# Side-chain replacements in a minibinder against a DUF4142 domain-containing protein

The target, a DUF4142 domain-containing protein: MGAPGNAFAQPSSAPGAADSSAAITKLNSEDRGFLTKAAESGYLEIAAGKLALEKSRDTQVKQFAQKVIDDHTALGRQLQHLAKQKGYETPTQPSLVQSARLKALELRGDGFDEAYVDEIAVAAHEDAIELFEEAAKRATDDDLKRFAADTLPMLKRHLDMGHALRKADKNTAK

The starting binder, a helical miniprotein of 63 residues: MSEEEKKYEKLQKAFYEALEELKEKLGKEKASKVVDKFIEFAKKLGLSPEEMVKAFIKVVREQ

Predicted starting complex, target first:
């Protein structure tokens, strides 16, 4: 940022709220991209968890889903607060691909638990861990870097729980 | 509304319409599994969200 006094450069419109706030933020494009994707991932986990509470008949899946909802809700508040301090608005819903994944998950009947564990508890957390690891290593803004690093233990614990659920589900699904 | 937002809204609507068509052909369970496999393949091929949605629509409507 070379020009003084440009805190309120022209807003732009794009999918989600993130691009419209880019004109007034102190963050570079990679740091903005991290916040956008982290917000989308959190909303995916919350929405999928609510589906699991509604549809699953497995107590351990429901307990995991409740923990994920609670943890990602708290994380989402922290993320929103940090983004606001940096002058950046984050999305309030999952991405297009994530919305398609949620729709597919919602349609499942007997196969719901397996799909939830494979796609949300494991695959989505793997994606989130990769995202947060990259930010912890490469984010330019020190607060974002710290936020990402501090969040990784929780994401890795969620992934470990997802792996355990996957193993338990396969062992008992006969 | 920006051109990019209009494009994404059109793609989302088209995806949901194609999914409804797939549900009518195969039922909810099979349609869900087809979407899951398609997303997995799209991820493996490195498709953008736009490419994934357009390819899904094509597959649904060619069957």
């Amino acid at each position: 940022m070379g020009a003084p006094g440009n805190a309120f450069a022209q807003p732009s419109s794009a999918p989600g709220a993130a691009d419209s706030s880019a004109a007034i933020t102190k963050l570079n494009s990679e740091d903005r991209g991290f916040l956008t994707k982290a917000a989308e991932s959190g909303y995916l986990e919350i929405a999928a968890g609510k589906l699991a509470l509604e549809k699953s008949r497995d107590t351990q899946v429901k307990q995991f889903a409740q923990k994920v909802i609670d943890d990602h809700t708290a994380l989402g508040r922290q993320l929103q607060h940090l983004a606001k301090q940096k002058g950046y608005e984050t999305p309030t819903q999952p991405s297009l691909v994530q919305s398609a994944r949620l729709k597919a998950l919602e349609l499942r009947g007997d196969g719901f638990d397996e799909a939830y564990v494979d796609e949300i508890a494991v695959a989505a957390h793997e994606d989130a861990i990769e995202l947060f690891e990259e930010a912890a290593k490469r984010a330019t803004d020190d607060d974002l870097k710290r936020f990402a690093a501090d969040t990784l233990p929780m994401l890795k614990r969620h992934l470990d729980m997802g792996h355990a659920l996957r193993k338990a589900d396969k062992n008992t699904a006969k | 509304m920006s051109e990019e937002e209009k494009k994404y809204e059109k793609l989302q609507k088209a995806f949901y319409e194609a999914l409804e068509e797939l549900k009518e052909k195969l039922g909810k369970e099979k349609a869900s599994k087809v979407v899951d496999k398609f997303i997995e393949f799209a991820k493996k091929l490195g498709l953008s969200p736009e490419e994934m949605v357009k390819a899904f629509i094509k597959v649904v409507r060619e069957q």

The site centres on a helical stretch of the target, where nonpolar Leu96, Val97, Ala100, Ala104 and Leu107 lie among Arg101, Lys103 and the loop residue Arg108. The target's acidic Glu119 and Asp127 also belong to the site. The binder meets this surface with its first and second helices and part of its third.

All structures and binding outcomes here are computed predictions, and none comes from an experiment. Each mutant is made from, and compared with, the parent sequence, meaning the best design up to that point. Replacements are always in the binder.

## 1. K28V

What does K28V do in the second helix? The mutant is predicted to bind worse, so the parent sequence stays. The binder's Lys28 rests against target Leu107, whereas the valine mutant cannot be placed reliably on the target. Valine is shorter and branches near the backbone, which may suit this spot poorly, but no dependable contacts confirm that.

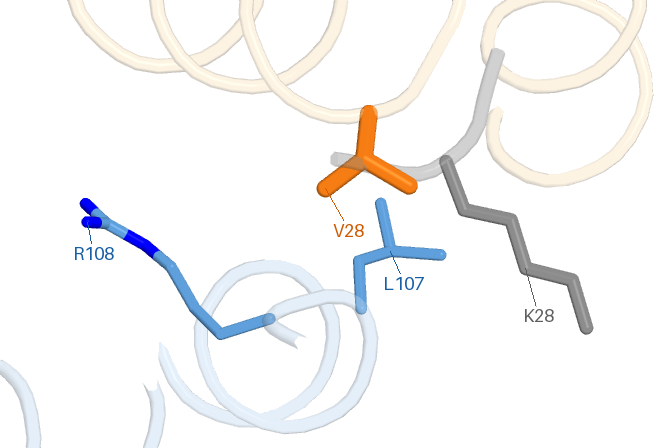
K28V beside target Leu107 and Arg108, with the old side chain in gray, the new one in orange and target residues in blue. Throughout, dashed lines are the polar contacts of just the one model drawn; only those that persist from model to model count as bonds in the text.

## 2. S2V+K28M+V35W+D36Q

How does S2V+K28M+V35W+D36Q fare? It is expected to be a far weaker binder and is dropped. In the parent sequence, Ser2 has no lasting target contact, Lys28 touches target Leu107, Val35 touches target Ala104, and Asp36 forms a salt bridge with target Arg108. The mutant has no trustworthy bound arrangement. Tryptophan may crowd the interface, but no single replacement can be blamed.

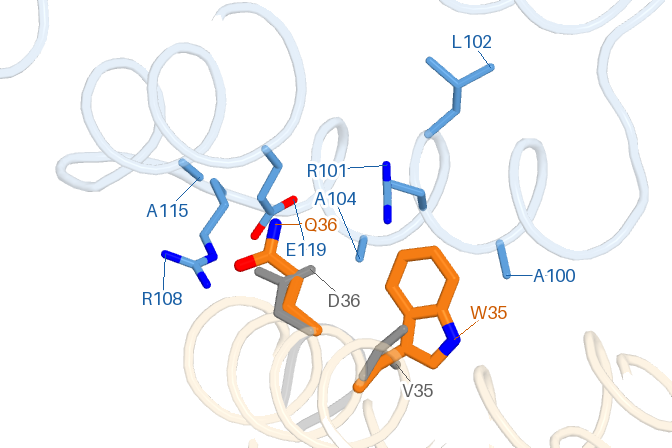
D36Q and V35W laid onto the parent's pose, near target Ala100, Arg101, Ala104, Arg108 and Glu119.

## 3. D36L

What follows from D36L, which makes an acidic second-helix position nonpolar? This mutant is predicted to bind far more tightly and becomes the parent sequence. Binder Asp36 pairs with target Arg108 but also sits near the like charge of target Glu119. Leucine instead nestles against the target's Arg101, Ala104 and Glu119, so the gain plausibly comes from relieving repulsion and adding packing.

Target Arg108 also changes partners. It loses a hydrogen bond to binder Ser32 and gains a salt bridge to binder Glu29, although the binder's positive Lys33 is now close by.

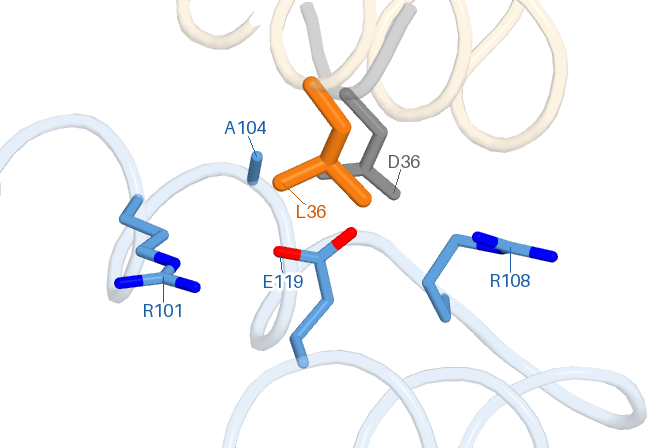
D36L among target Arg101, Ala104, Arg108 and Glu119.

## 4. S32E

What is the effect of S32E, one helical turn away? Binding is predicted to be much worse, and serine stays. Binder Ser32 hydrogen-bonds to the backbone of target Ala104 and fits against that residue, Leu107 and Arg108. With glutamate, the binder's placement is uncertain. The larger, charged side chain probably fits badly here, and it cannot donate the same hydrogen bond.

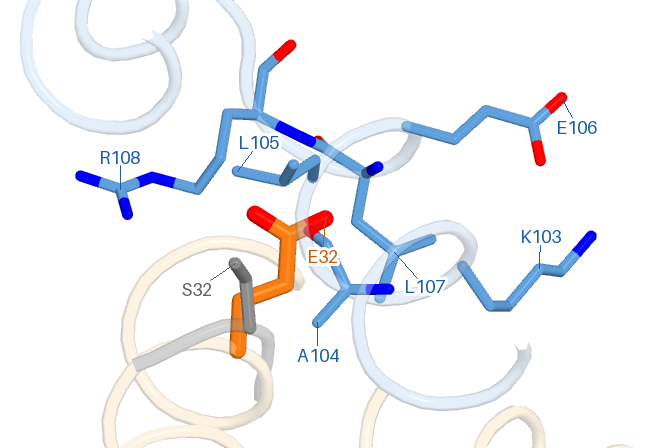
S32E laid onto the parent's pose, with target residues Lys103 through Arg108.

## 5. K43Y

How does K43Y, farther along the second helix, compare? It is predicted to bind more weakly and is not kept. Binder Lys43 forms a salt bridge with target Asp127, while tyrosine only lies against that residue. The lost charge pair is the visible difference, but the cost could instead come from accommodating a bulky ring.

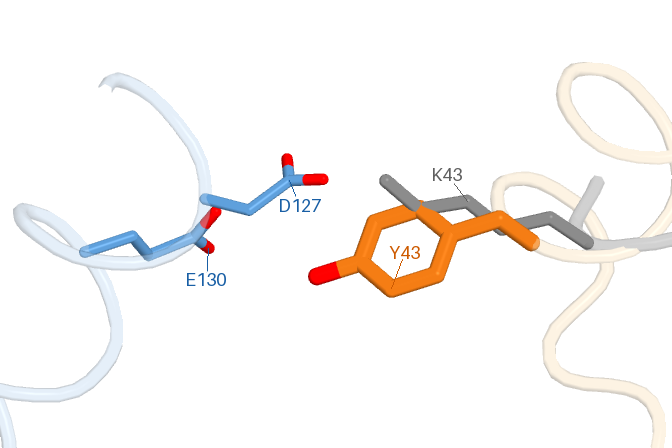
K43Y near target Asp127 and Glu130.

## 6. K28V

What does K28V do now that the parent sequence carries Leu36? The mutant is expected to be a much weaker binder, so lysine remains. Binder Lys28 again touches target Leu107, and valine again leaves no reliable complex to inspect. The replacement is unfavorable in both backgrounds, though the contacts do not reveal why.

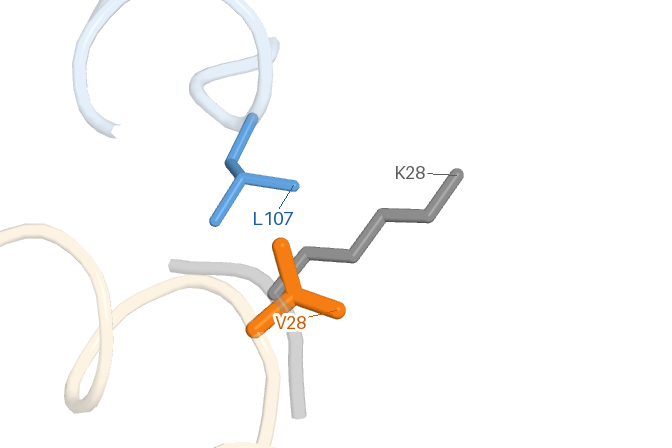
K28V next to target Leu107.

## 7. L36E

What happens with L36E? The prediction is for far weaker binding, and leucine is retained. Binder Leu36 lies against the target's Arg101, Ala104 and Glu119, whereas the glutamate mutant finds no well-defined position. A likely reading is that it gives up nonpolar packing and returns a negative charge to the neighbourhood of Glu119.

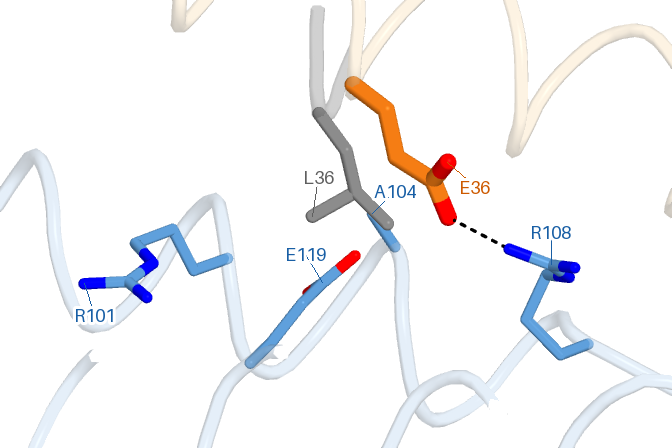
L36E with target Arg101, Ala104, Arg108 and Glu119.

## 8. L36M

How does the nonpolar exchange L36M turn out? The mutant is predicted to bind worse and is set aside. Methionine keeps leucine's contacts with target Ala104 and Glu119 but touches Leu105 in place of Arg101. Binder Glu29 also gains a hydrogen bond to the backbone of target Gly111. Being nonpolar is apparently not enough, and leucine's branched, less flexible shape may fit better.

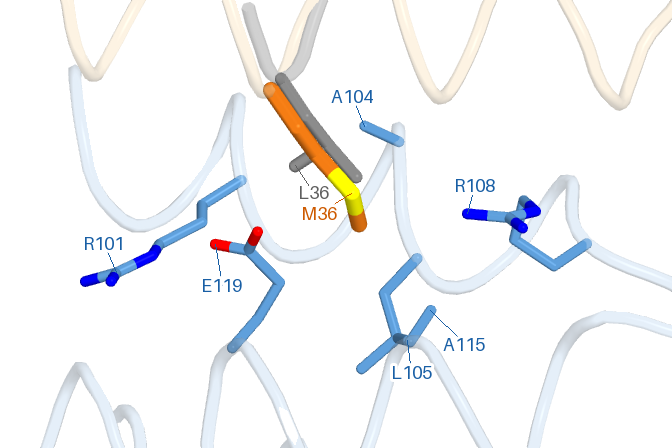
L36M amid target Arg101, Ala104, Leu105, Arg108, Ala115 and Glu119.

## 9. K28Y

What comes of placing an aromatic ring with K28Y? This mutant is predicted to bind far worse, leaving the parent sequence unchanged. Binder Lys28 meets target Leu107, but the tyrosine mutant's arrangement is too uncertain to assign contacts. A nearby target leucine evidently does not guarantee that a more hydrophobic side chain will help.

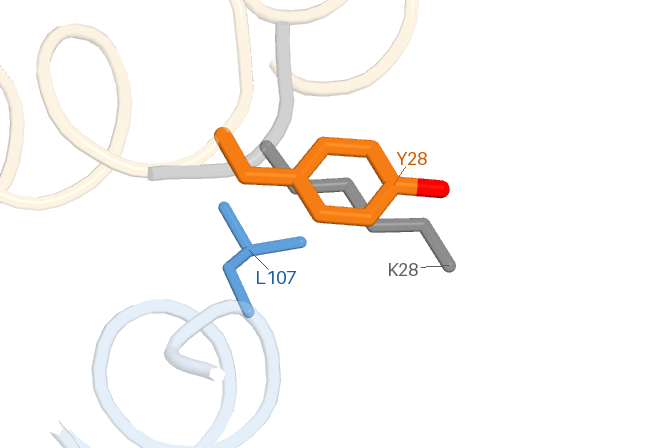
K28Y alongside target Leu107.

## 10. Y16G

What does Y16G do in the first helix? The mutant is predicted to bind about as well as the parent sequence and is not adopted. Binder Tyr16 leans on target Lys103, while glycine has no persistent contact.

Other shifts may compensate. Binder Phe15 reaches target Lys103, binder Val53 meets target Leu96, and binder Gln12 trades its Leu96 contact for a hydrogen bond to target Ser99, although binder Lys23 leaves target Leu107.

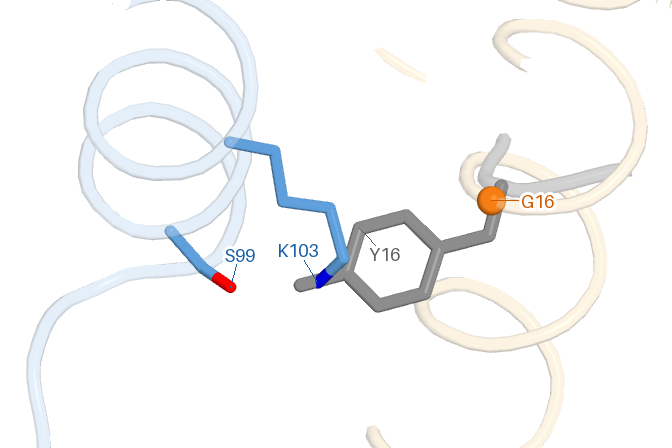
Y16G near target Ser99 and Lys103.

## 11. K10E+V35L+I39V+M52F

How does K10E+V35L+I39V+M52F, spanning all three helices, perform? It is expected to be a stronger binder and becomes the parent sequence. Binder position 10 has no steady target contact before or after. Leu35 adds target Ala100 to the Ala104 contact made by valine, and Val39 keeps target Ala100 and Arg101 while adding Val97. In the third helix, Met52 touches only target Val97, whereas Phe52 also covers Leu96 and Ala100.

Elsewhere, binder Leu11 loses target Leu96, and binder Lys43 settles against target Asp127 while nearing the like charge of Arg101. Fuller coverage of the nonpolar patch may explain the gain, but the credit belongs to the set as a whole.

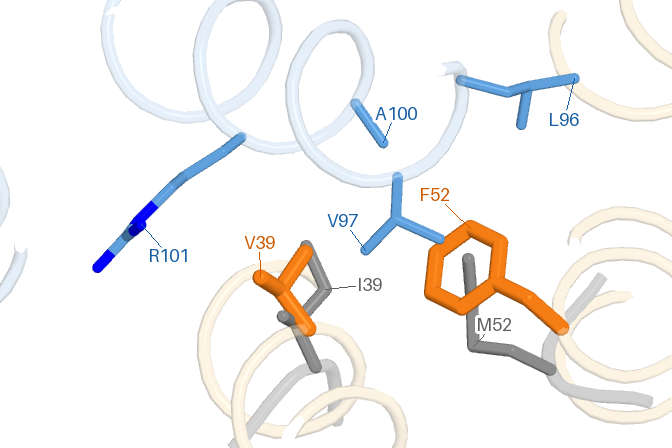
I39V and M52F with target Leu96, Val97, Ala100 and Arg101.

## 12. F15M

What changes with F15M in the first helix? Predicted binding is about the same, and phenylalanine stays. Both side chains touch target Ala100, suggesting that this contact does not need a ring. Binder Tyr8 gains contacts with target Gln93 and Ser95 and a hydrogen bond to the Pro94 backbone. Against that, binder Lys28 loses target Leu107 and binder Phe52 loses target Leu96.

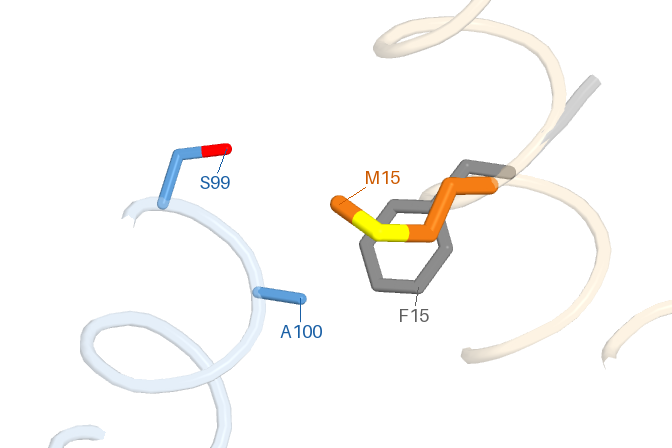
F15M beside target Ser99 and Ala100.

## 13. E29D

What results from shortening an acidic side chain with E29D? The mutant is expected to bind comparably and is not carried forward. Binder Glu29 forms a salt bridge with target Arg108, while aspartate only grazes the target from Leu107 to Asp110. Binder Leu36 also loses target Arg101. The salt bridge seems to add little, perhaps because water competes for both charges.

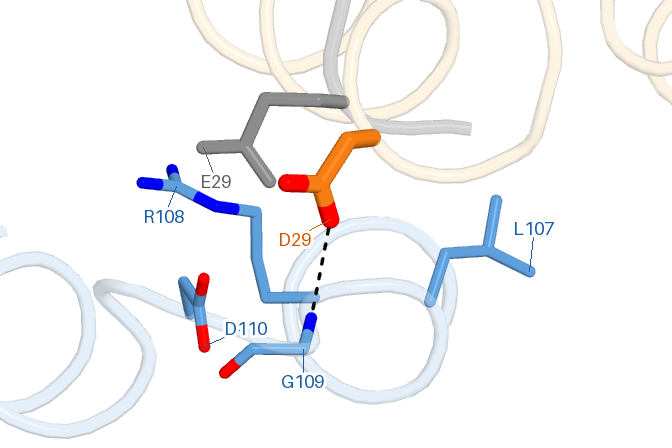
E29D facing target Leu107, Arg108, Gly109 and Asp110.

## 14. L36D

How does L36D, which restores the starting residue, behave in this background? It is predicted to bind more weakly, so Leu36 stays. Aspartate gives up leucine's packing against target Arg101, Ala104 and Glu119, regaining both the Arg108 salt bridge and the like-charge approach to Glu119.

Binder Glu29 loses its own bridge to Arg108, and binder Ser32 loses packing against Ala104 and Arg108. New contacts from binder Tyr8 to target Gln93 and Pro94, and from binder Leu19 to target Leu107, apparently do not make up the difference.

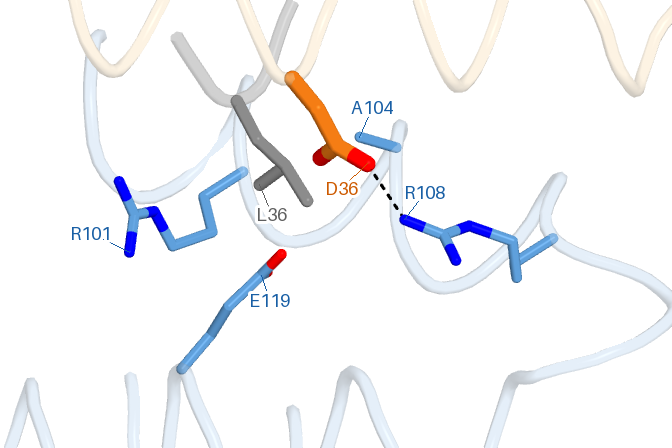
L36D surrounded by target Arg101, Ala104, Arg108 and Glu119.

## 15. F52V

What does F52V do in the third helix? The mutant is expected to be a far weaker binder and is discarded. Valine still touches target Leu96 and Val97 but lacks phenylalanine's reach to Ala100. Packing is also lost between binder Leu36 and target Arg101, and between binder Lys43 and target Asp127. A large side chain here may both cover the patch and help seat the second helix.

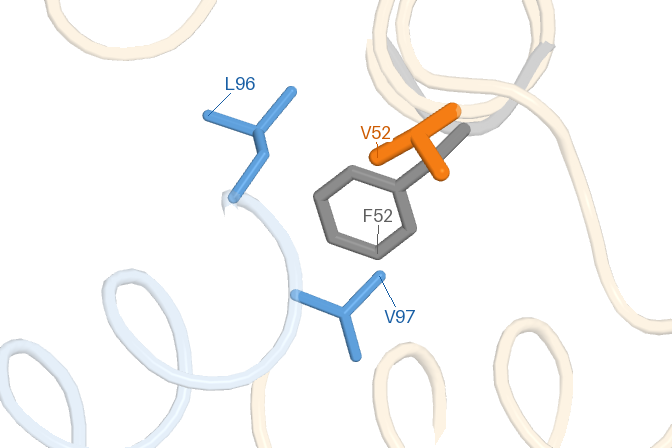
F52V at target Leu96 and Val97, with the parent binder laid onto the mutant's pose.

## 16. Y8I+A31F+L36V+A42Y

Where does Y8I+A31F+L36V+A42Y stand? It is predicted to bind much worse and is not kept. In the parent sequence, Tyr8 touches target Leu96, Ala31 just brushes target Leu107, Leu36 meets target Arg101, Ala104 and Glu119, and Ala42 has no regular target partner. No credible bound structure emerges for the mutant. Shrinking contact residues and enlarging alanines could both hurt, but their effects cannot be separated.

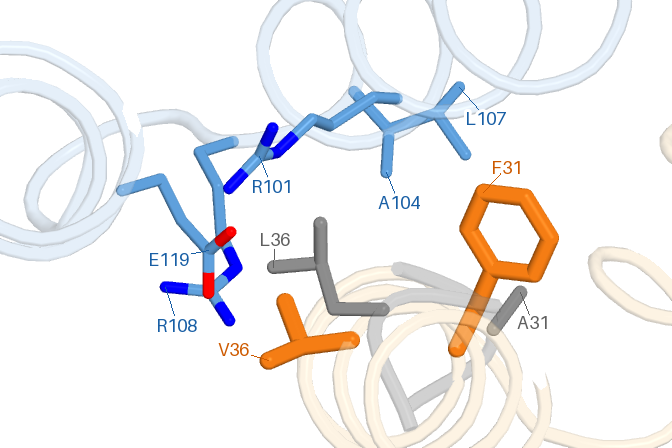
L36V and A31F laid onto the parent's pose, near target Arg101, Ala104, Leu107, Arg108 and Glu119.

## 17. K28P

What is the outcome of K28P? Binding is predicted to be essentially unchanged, and the parent sequence keeps lysine. Proline touches target Leu107 just as lysine does, so a positive charge appears unnecessary here. Proline is often tolerated near the start of a helix. Local backbone preference might therefore distinguish it from valine and tyrosine, though those mutants come from earlier parent sequences.

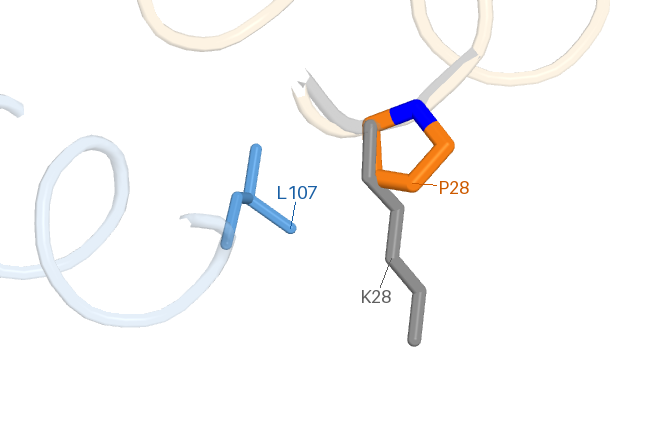
K28P by target Leu107, with the parent binder laid onto the mutant's pose.

## 18. Q12F+F15V+S32I+L35K

How does the binder respond to Q12F+F15V+S32I+L35K? It is predicted to bind far more weakly, and the set is dropped. In the parent sequence, Gln12 skims target Leu96, Phe15 and Leu35 touch target Ala100, and Leu35 and the hydrogen-bonding Ser32 meet target Ala104. The mutant cannot be positioned with confidence. Losing serine's hydroxyl and putting a charge on the nonpolar patch are plausible causes, but neither is isolated.

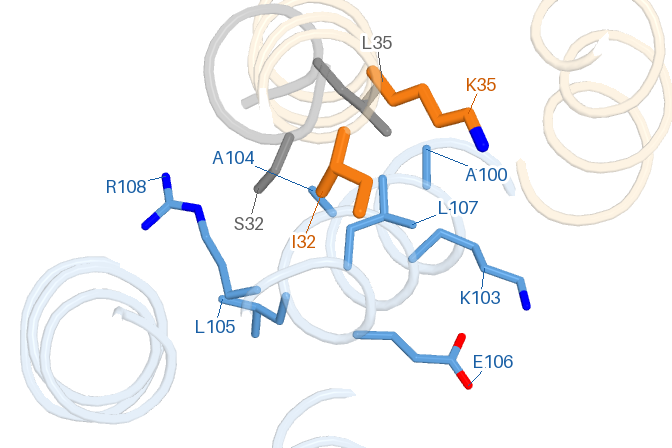
S32I and L35K laid onto the parent's pose, near target Ala100, Lys103, Ala104, Leu107 and Arg108.

## 19. K43D

What does the charge reversal K43D bring? The mutant is expected to be about as strong a binder as the parent sequence, which stays. Binder Lys43 bridges to target Asp127 but lies near the positive Arg101. Aspartate loses both interactions and puts its own negative charge near Asp127. The salt bridge thus seems dispensable, and its loss alone is unlikely to explain the tyrosine result.

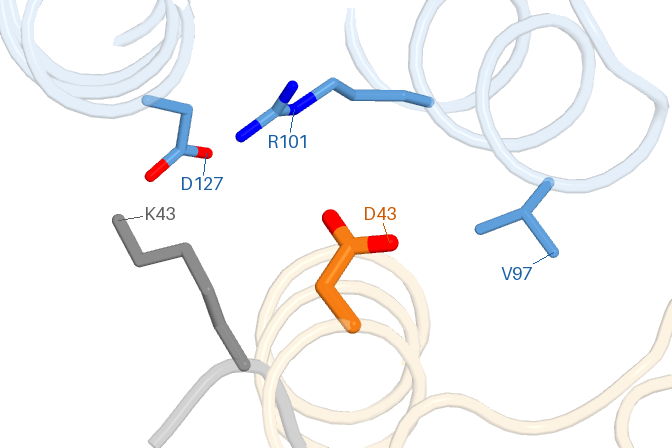
K43D with target Val97, Arg101 and Asp127.

## The best design and what the target favors

The best design is mutant 11, which carries K10E+V35L+D36L+I39V+M52F relative to the start. It is predicted to bind far better than the starting binder, and its interface is modelled with confidence.

Its sequence is: MSEEEKKYEELQKAFYEALEELKEKLGKEKASKVLLKFVEFAKKLGLSPEEFVKAFIKVVREQ

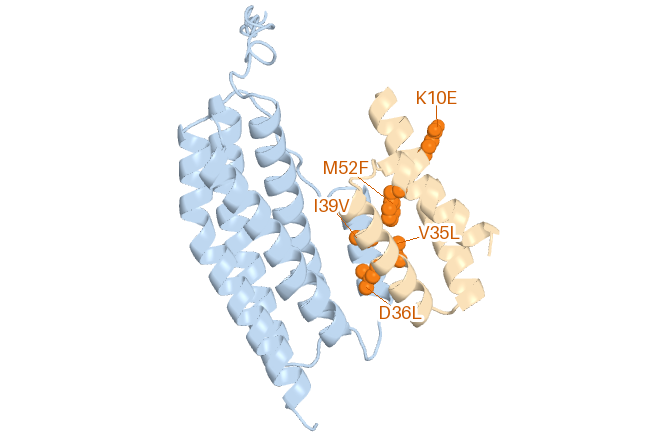
The whole final complex, with the target in pale blue, the binder in pale orange and side chains that differ from the start as orange spheres.

The predictions favor close nonpolar coverage of the target's Leu96, Val97, Ala100 and Ala104. Binder position 36 gives the clearest lesson: beside target Glu119, leucine is preferred to methionine and to either acidic residue, even one that forms a salt bridge. At binder position 52, phenylalanine is strongly favored over the smaller valine. Leu35 and Val39 complete this face of the binder, although their individual contributions are unknown.

At binder position 32, the predictions favor a small, hydrogen-bonding serine against the target backbone, and glutamate should be avoided. Position 28 accepts lysine or proline but disfavors valine and tyrosine, while position 43 accepts either charge but disfavors tyrosine. The binder's rings at 15 and 16 and its salt bridges from 29 and 43 can each be given up with little predicted change, which suggests that fit on the nonpolar patch matters more than charge pairing around it.